# Fitting an antibody to an Arc family DNA-binding protein

A surface that mixes greasy and charged side chains poses a chemical problem: a binder must cover the hydrocarbon without stripping water from charges it cannot pair. This site on an Arc family DNA-binding protein from Periweissella is such a surface, with valines and isoleucines lying among acidic, basic and amide groups.

The target sequence is: MAKKQFLLRIDYDLYTQIEAYAKRQHLSVNSSITTLLSQSIEREGSLEQRRFVGLTVDGSQITPEHNLIEVKGIYYRFVIINNSIPDLNHQYLISNVQDNVLILTDLSLSNAL

The starting binder, an antibody Fv, is: VH: EVQLVESGGGLVQPGGSLRLSCAASGFTFSKYYMSWVRQAPGKGLEWVSVISYSGSTNYADSVKGRFTISRHNSKNTLYLQMNSLRAEDTAVYYCARYLQQFTVWGQGTTVTVSS VL: DIVMTQSPSFLSASVGDRVTITCRASQGIDIFLAWYQQKPGKAPKLLIYASFLLRSGVPSRFSGSGSGTEFTLTISSLQPEDFATYYCQQSYGVNRITFGQGTKLEIK

Here is the predicted structure of the unmutated complex.
Amino acid sequence: MAKKQFLLRIDYDLYTQIEAYAKRQHLSVNSSITTLLSQSIEREGSLEQRRFVGLTVDGSQITPEHNLIEVKGIYYRFVIINNSIPDLNHQYLISNVQDNVLILTDLSLSNAL
Amino acid sequence: EVQLVESGGGLVQPGGSLRLSCAASGFTFSKYYMSWVRQAPGKGLEWVSVISYSGSTNYADSVKGRFTISRHNSKNTLYLQMNSLRAEDTAVYYCARYLQQFTVWGQGTTVTVSS
Amino acid sequence: DIVMTQSPSFLSASVGDRVTITCRASQGIDIFLAWYQQKPGKAPKLLIYASFLLRSGVPSRFSGSGSGTEFTLTISSLQPEDFATYYCQQSYGVNRITFGQGTKLEIK
């Protein structure tokens, strides 16, 4: 929601590496930097990502071609637990987190089990 | 019942062409990624190509430029056009439903490339 | 491409044994790894996805673990019907899929 703007100076070679990452992930450079920093910080405090457990997210937050979901401005990789396809009109529960990967349950489908 | 049925395999000479088809039933075909995976005799599984529900494609380097994956959503059919065939393309070709993993497989169709 | 290397390539074990097959990725793939079982003359069958999630209908003697570069498939008590070739597959590379070379499991 609230965003801070500031000037960042980095080596040209590092910027080039970030551009390559951004292309591979199909993100903007800004989104890539934000994602990389957030993932690095959260790997040291994996309990922070587990606070997402219990949140409901909209299917429109999913970019299925790139296996990404946006949660609070940060992009995460995900797995859907019932092997259902991502659907823009569905709601998903973040039911677990494993190694920075969000485990989603499709709330718009009936559970067979 | 979810089902995938391949057809169009056969014997073909090197340099020849062949078109594989895969008929899908029991699910909403247009909402899934579809893929071809092959297995040479006595060998392991090799991914060949994938097509998204929106028509975006990707290919293994070994077939890029020679093979074309396509789909016809109203006919529930996946295709693989294989051109400039080589002996090393000899394999069983599986049609498979894909989303991060291969959840449904056909029984395969055999392609033999031989003089 | 991300190279997936399985070990062992061949394994012989007795009914009731605990069996472990490993899969190593040439780079980190988080938990984006699936395991398949293939019997002779049949299409592969998905066992495990996301490293540790069991597909519905797969017996509970099958389990998976690992993240990053090292992954294992474990059969806690081998049954005669588990004779097959097992493959791992990564899906970390968006629309660039690779399989391990396979592990053939024979029952003594």

Every structure and binding outcome here comes from computational prediction, and none from an experiment. Binder residues carry H: or L: for the heavy or light chain, while target residues have no prefix. Numbering runs sequentially along each chain, without an antibody numbering scheme. Each round mutates the working design, the best one so far, and is judged against it.

## The light chain and the target's strands

Would H:Y33L, L:I31D, L:S56P and L:V94R together be likely to compromise the binder's hold on the target? Yes, the predicted hold is far weaker, and the starting design stays.

Before mutation, L:I31 rests against Q98 and V101, L:V94 meets H66, H:Y33 grazes P64 and E65, and L:S56 has no lasting contact. The variant cannot be placed reliably, so its new contacts are unknown. Putting a carboxylate beside the nonpolar V101 is a plausible cost, but any of the four mutations could contribute.

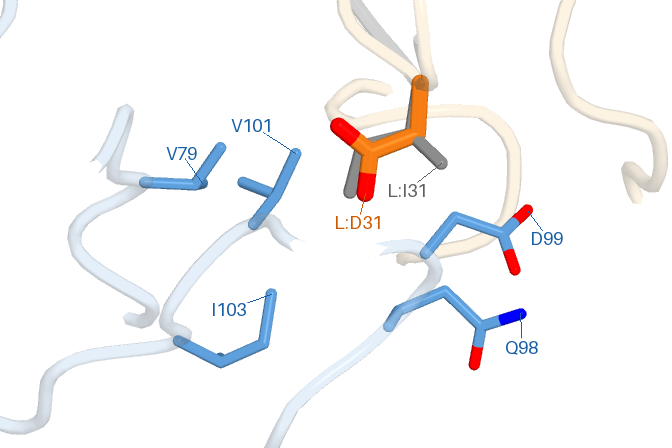
L:I31D, laid onto the earlier pose near Q98, D99 and V101, with the old side chain gray, the new one orange and target residues blue. Dashes in these pictures mark polar contacts in a single prediction; the description keeps to bonds found in a majority of the models.

Is the L:F32Y variant expected to bind better or worse than the working design? Worse, with a large predicted drop.

L:F32, in CDR-L1, lies against R77, V79 and V101. Tyrosine adds only a hydroxyl, yet no trustworthy complex emerges. The ring may occupy a snug spot where that hydroxyl finds neither room nor a hydrogen-bond partner.

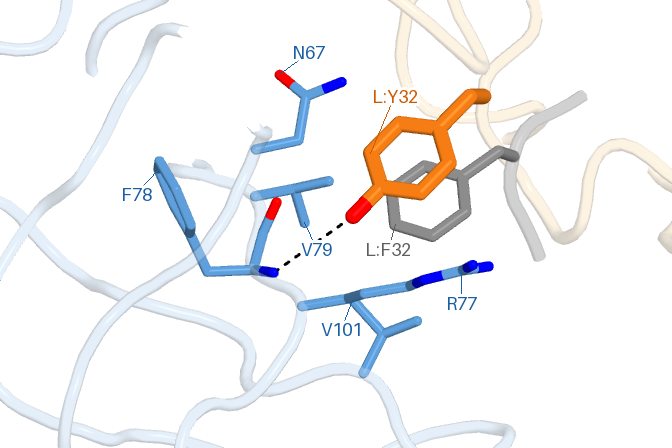
L:F32Y with target residues N67, R77, V79 and V101.

Would L:F52E be a gain or a loss for binding? A large predicted loss.

L:F52, in CDR-L2, leans on Q98, and with glutamate there the binding mode becomes uncertain. A flat ring can cover a glutamine side chain, whereas glutamate offers less surface and prefers to stay in water, which probably explains the loss.

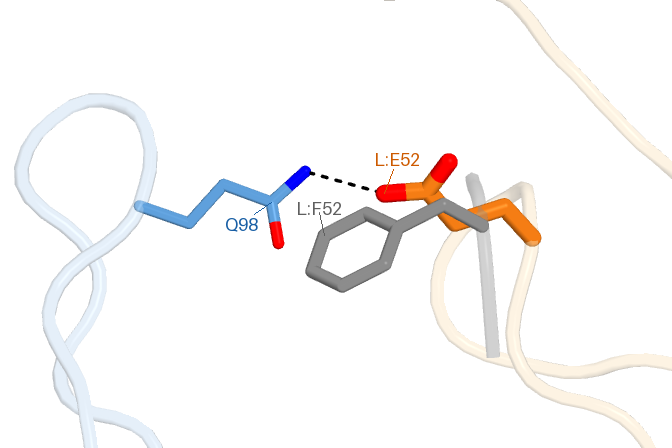
L:F52E beside target residue Q98.

## Around E65 and Q98

Does a variant with H:Y33F, H:L99P, L:F52Y and L:N95F bind more tightly than the working design? Yes, it is predicted to, and it becomes the new working design.

H:Y33 and L:N95 only brushed the target, but the phenylalanines replacing them both press against E65. H:Y53 also gains contact with that glutamate, and H:S52 hydrogen-bonds to it. L:Y52 keeps the ring contact with Q98, while H:P99 merely skims I85, where the leucine had covered I85 and P86. Enclosing E65 with rings while giving its carboxylate a hydroxyl partner looks like the benefit, though no single mutation can take the credit.

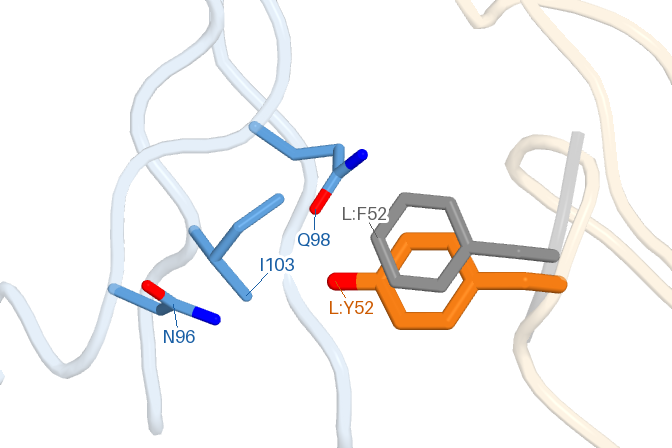
L:F52Y with target residues N96, Q98 and I103.

Would a variant carrying H:Y32F, H:S54W, L:Y52Q and L:V94T outcompete the working design? No, the prediction has it losing by a wide margin.

In the working design, H:Y32 meets I85, H:S54 hydrogen-bonds to E65, L:Y52 covers Q98 and L:V94 touches N67. The variant has no dependable placement. Tryptophan removes a hydroxyl partner of E65, and glutamine removes the ring over Q98, so there are at least two reasonable suspects.

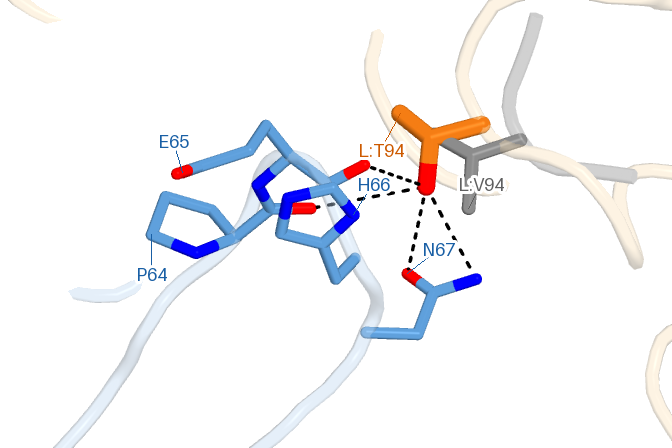
L:V94T near target residues P64, E65, H66 and N67.

## The patch at R77 and V101

Would L:D30F be likely to weaken the hold? Yes, the modelled hold falls sharply.

L:D30, in CDR-L1, forms a salt bridge with R77 and sits against V101. Phenylalanine cannot form that bridge and brings a bulky, rigid ring, and the resulting complex is too uncertain to read. This round alone cannot separate the effect of charge from that of shape.

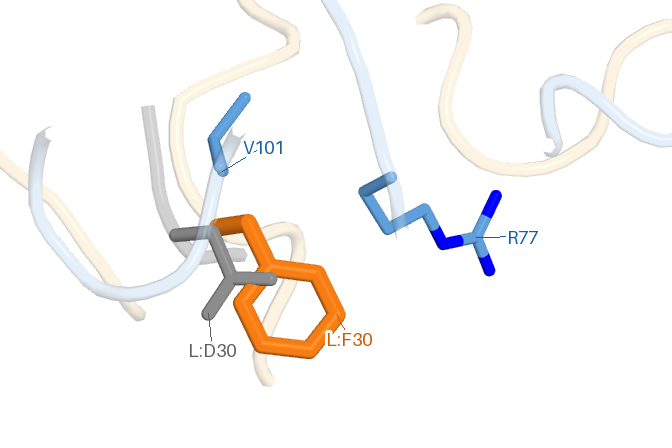
L:D30F beside target residues R77 and V101.

Should the L:D30L variant bind better or worse than the working design? Better: predicted binding improves, and the mutation is carried forward.

Leucine also gives up the salt bridge, but keeps the contact with V101. R77 gains a hydrogen bond from the backbone of L:Y92, while H:Q100 and L:V94 lose their contacts with N67. The bridge is therefore dispensable, which suggests that phenylalanine's trouble is its size or shape. A moderate aliphatic side chain seems to suit the neighbouring valine better than either a charge or a ring.

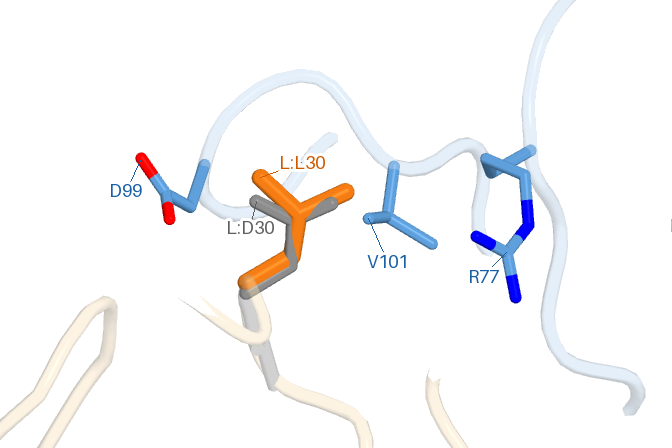
L:D30L with target residues R77, D99 and V101.

Is L:F32M a gain or a loss for binding? A predicted loss, so the phenylalanine stays.

The ring at this point spans N67, R77, V79 and V101, whereas methionine reaches only the two valines. L:L30 and L:Y92 move against R77, and L:V94 against N67, without making up the difference. Being nonpolar is apparently not enough here, and the broad flat face probably matters too.

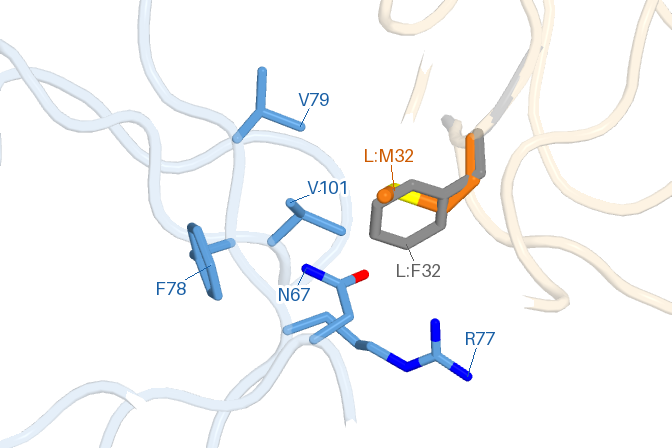
L:F32M among target residues N67, R77, V79 and V101.

Does the L:I31T variant bind more tightly than the working design? No, its computed binding is far weaker.

L:I31 fits against Q98 and V101, and the threonine variant settles into no convincing arrangement. Threonine keeps the branch near the backbone but is shorter and more polar. The position likely needs isoleucine's hydrocarbon bulk, which is also consistent with the aspartate variant in the first round.

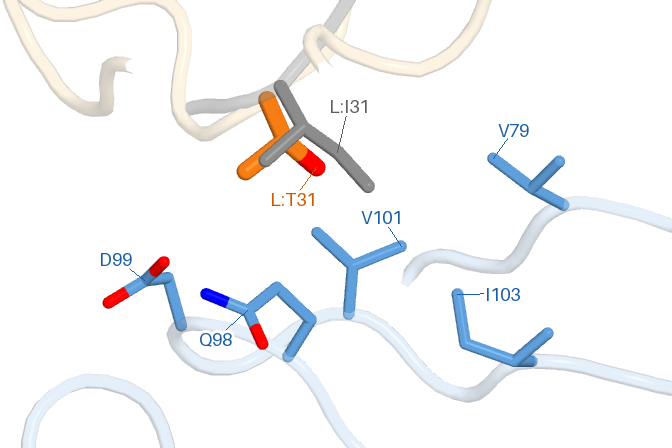
L:I31T near target residues V79, Q98 and V101.

Would H:K31W, L:F32I, L:R55M and L:Y92L together outcompete the working design? No, this variant is expected to fall far behind.

H:K31 had lain against I85 and formed a salt bridge with D87, but tryptophan only grazes I85. L:I32 keeps just V101 from the ring's set of partners. L:M55 brushes N83, where the arginine had no lasting contact, and H:Q100 regains a hydrogen bond to N67. L:L92 retains the hydrogen bond to R77, since that comes from the backbone. The lost bridge and lost ring are the likeliest costs, though their shares are unknown.

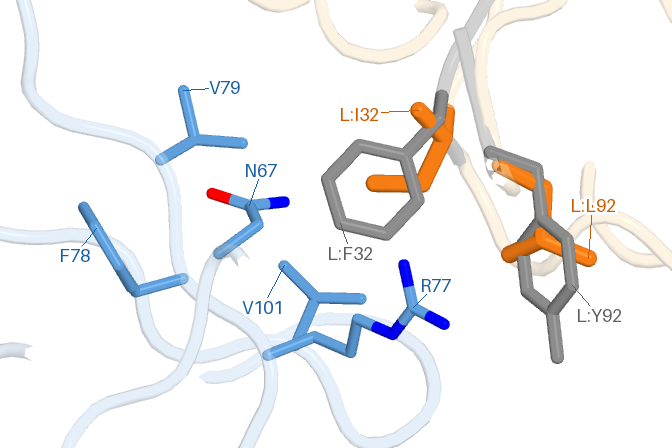
L:F32I and L:Y92L with target residues N67, R77, V79 and V101.

## The stretch from V79 to N83

Would H:Q101G with L:R55Q be likely to compromise the hold? Unlikely; the hold is predicted to tighten, and both mutations join the working design.

Glycine gives up the hydrogen bond that H:Q101 made to N83, and L:Q55 touches N83 only lightly. The clearer change is next door in CDR-H3, where H:Q100 trades a hydrogen bond to the backbone of F78 for one to the backbone of I80 and settles against V79. Glycine may free the loop to adopt this fit, but removing the arginine could also matter.

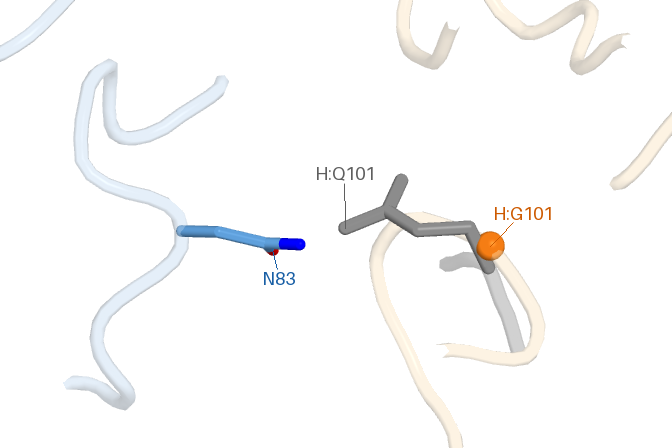
H:Q101G beside target residue N83.

Is the variant with H:T103D and L:S51A expected to bind better or worse? Neither: the prediction is about the same, and the working design is kept.

Threonine and aspartate at H:103 both just skim N83, and neither residue at L:51 holds a contact. H:P99 gains a contact with N83 to no evident benefit. Both mutated positions seem too peripheral for these substitutions to matter.

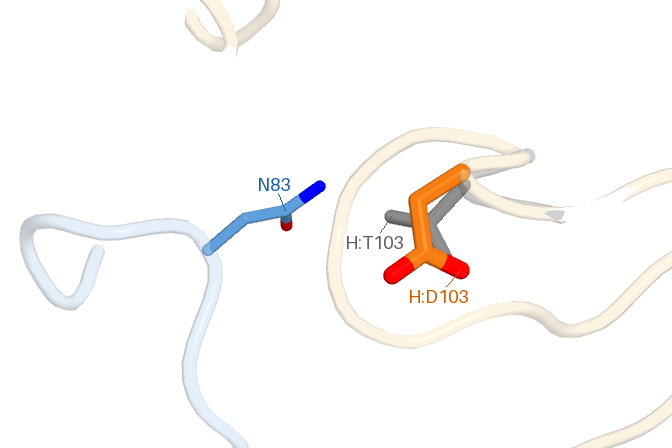
H:T103D near target residue N83, with the old binder laid onto the new pose.

Would L:L53F be a gain or a loss? Neither one, by prediction, so the leucine remains.

L:L53, in CDR-L2, makes only glancing contact with V79 and I81, while phenylalanine lies against both and reaches I103. That looks like a good hydrophobic match, and the contacts do not explain why it brings no advantage.

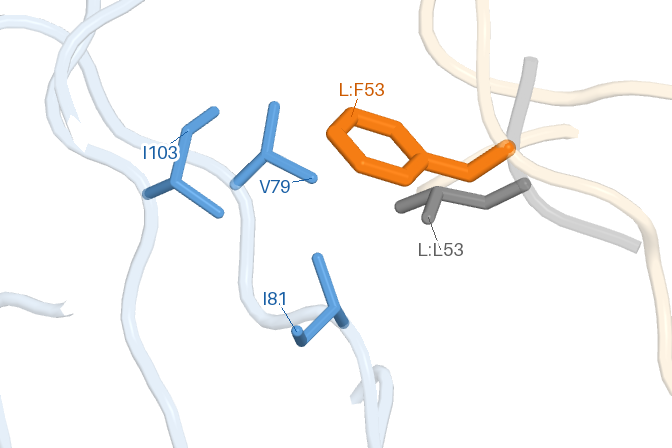
L:L53F with target residues V79, I81 and I103.

## CDR-L1 and the other binding loops

Does a variant with L:L30W and L:Q55S bind more tightly than the working design? No, predicted binding is much weaker.

Tryptophan keeps leucine's contact with V101 and adds R77 and Q39, the latter outside the usual site. L:S55 turns a faint touch on N83 into a hydrogen bond. These extra contacts evidently do not make a better fit. As with phenylalanine, a large ring at L:30 may disturb how the antibody sits, although the serine's effect is not tested separately.

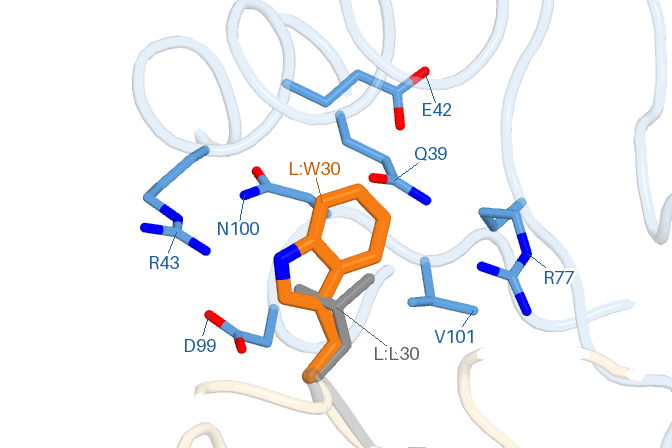
L:L30W near target residues Q39, R77 and V101, with the old binder laid onto the new pose.

Would a variant with H:S52K, H:Q100M, L:I31H and L:F32V outcompete the working design? No, it is modelled as losing heavily.

All four original residues are engaged. H:S52 hydrogen-bonds to E65, and H:Q100 rests on V79 while bonding to N83 and the backbone of I80. L:I31 covers Q98 and V101, and L:F32 meets N67, R77 and V101. The variant yields no credible complex. Methionine cannot reproduce glutamine's hydrogen bonds, and both light chain mutations strike positions already seen to be sensitive, so the damage may well be shared.

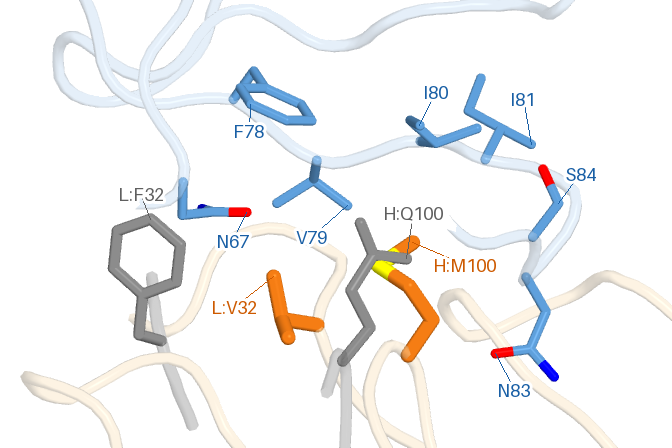
H:Q100M and L:F32V with target residues N67, V79, I80 and N83.

Would L:L30D with L:Y92T be likely to loosen the hold? Yes, the computed hold is far weaker.

Where leucine sat against V101, the restored aspartate only grazes V101 and R77, and its earlier salt bridge does not return. L:T92 keeps the backbone hydrogen bond to R77, and L:S67 gains a hydrogen bond to D99. Undoing the leucine probably accounts for part of the loss, and removing the tyrosine ring may add to it.

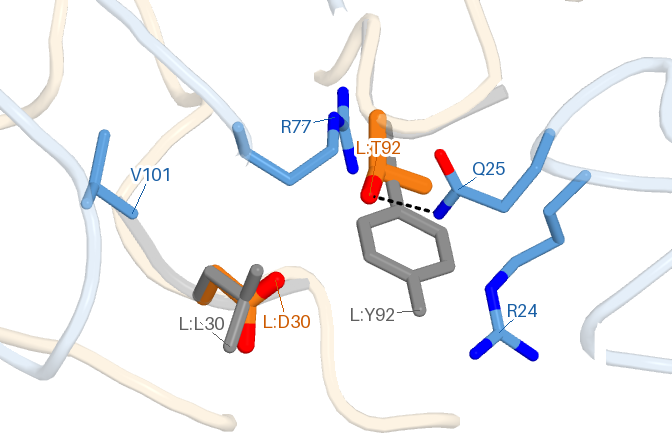
L:L30D and L:Y92T near target residues R77 and V101, with the old binder laid onto the new pose.

Should the variant with L:G93D and L:I97L bind better or worse? Neither; predicted binding is about the same, and the working design stands.

Both positions lie in CDR-L3, and neither keeps a contact with the target before or after mutation. That probably explains why even an added charge is tolerated.

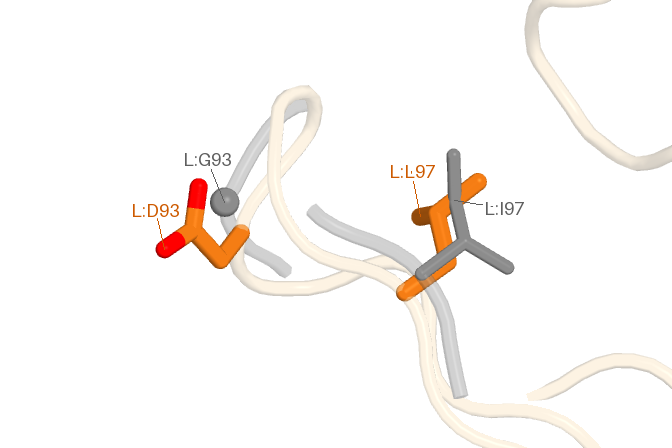
L:G93D and L:I97L, with no target residue close enough to be drawn.

## What the target wants from a binder

The best design overall carries H:Y33F, H:L99P, H:Q101G, L:D30L, L:F52Y, L:R55Q and L:N95F. It is predicted to bind far better than the starting antibody, and its interface is modelled with confidence.

Its sequence is: VH: EVQLVESGGGLVQPGGSLRLSCAASGFTFSKYFMSWVRQAPGKGLEWVSVISYSGSTNYADSVKGRFTISRHNSKNTLYLQMNSLRAEDTAVYYCARYPQGFTVWGQGTTVTVSS VL: DIVMTQSPSFLSASVGDRVTITCRASQGILIFLAWYQQKPGKAPKLLIYASYLLQSGVPSRFSGSGSGTEFTLTISSLQPEDFATYYCQQSYGVFRITFGQGTKLEIK

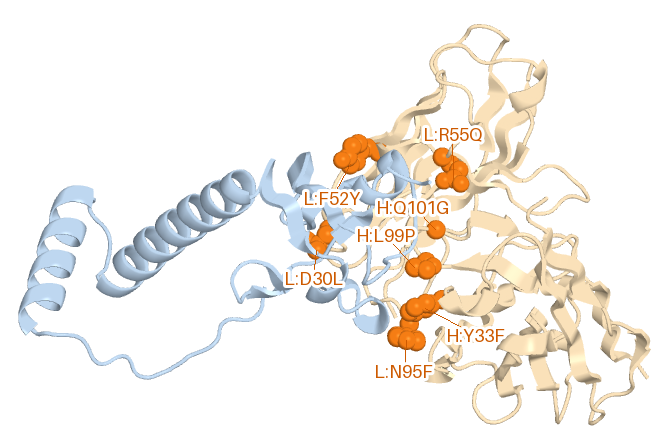
The final complex, with the target pale blue, the binder pale orange and side chains that differ from the start shown as orange spheres.

The predictions favor a closely fitted, nonpolar CDR-L1 around V101: leucine at L:30, isoleucine at L:31 and phenylalanine at L:32. These positions have the strongest evidence, because each is mutated on its own. They also favor an aromatic ring at L:52 over Q98, and the backbone of L:Y92 supplies a hydrogen bond to R77.

Elsewhere, the support comes from grouped mutations and modelled contacts. The favored design surrounds E65 with rings at H:F33 and H:Y53 and hydrogen bonds from H:S52, H:S54 and H:S56. H:Q100, with glycine beside it, and L:Y49 lie against V79 and bond to N83 and the nearby target backbone. H:K31 and H:Y32 cover I85, with the lysine also pairing with D87.

The predictions argue against large rings at L:30, polar replacements at L:31, an added hydroxyl or a lost ring at L:32, and glutamate at L:52. They give no reason to preserve every salt bridge or to add contacts for their own sake, and they favor side chains whose size and polarity match the patch they cover.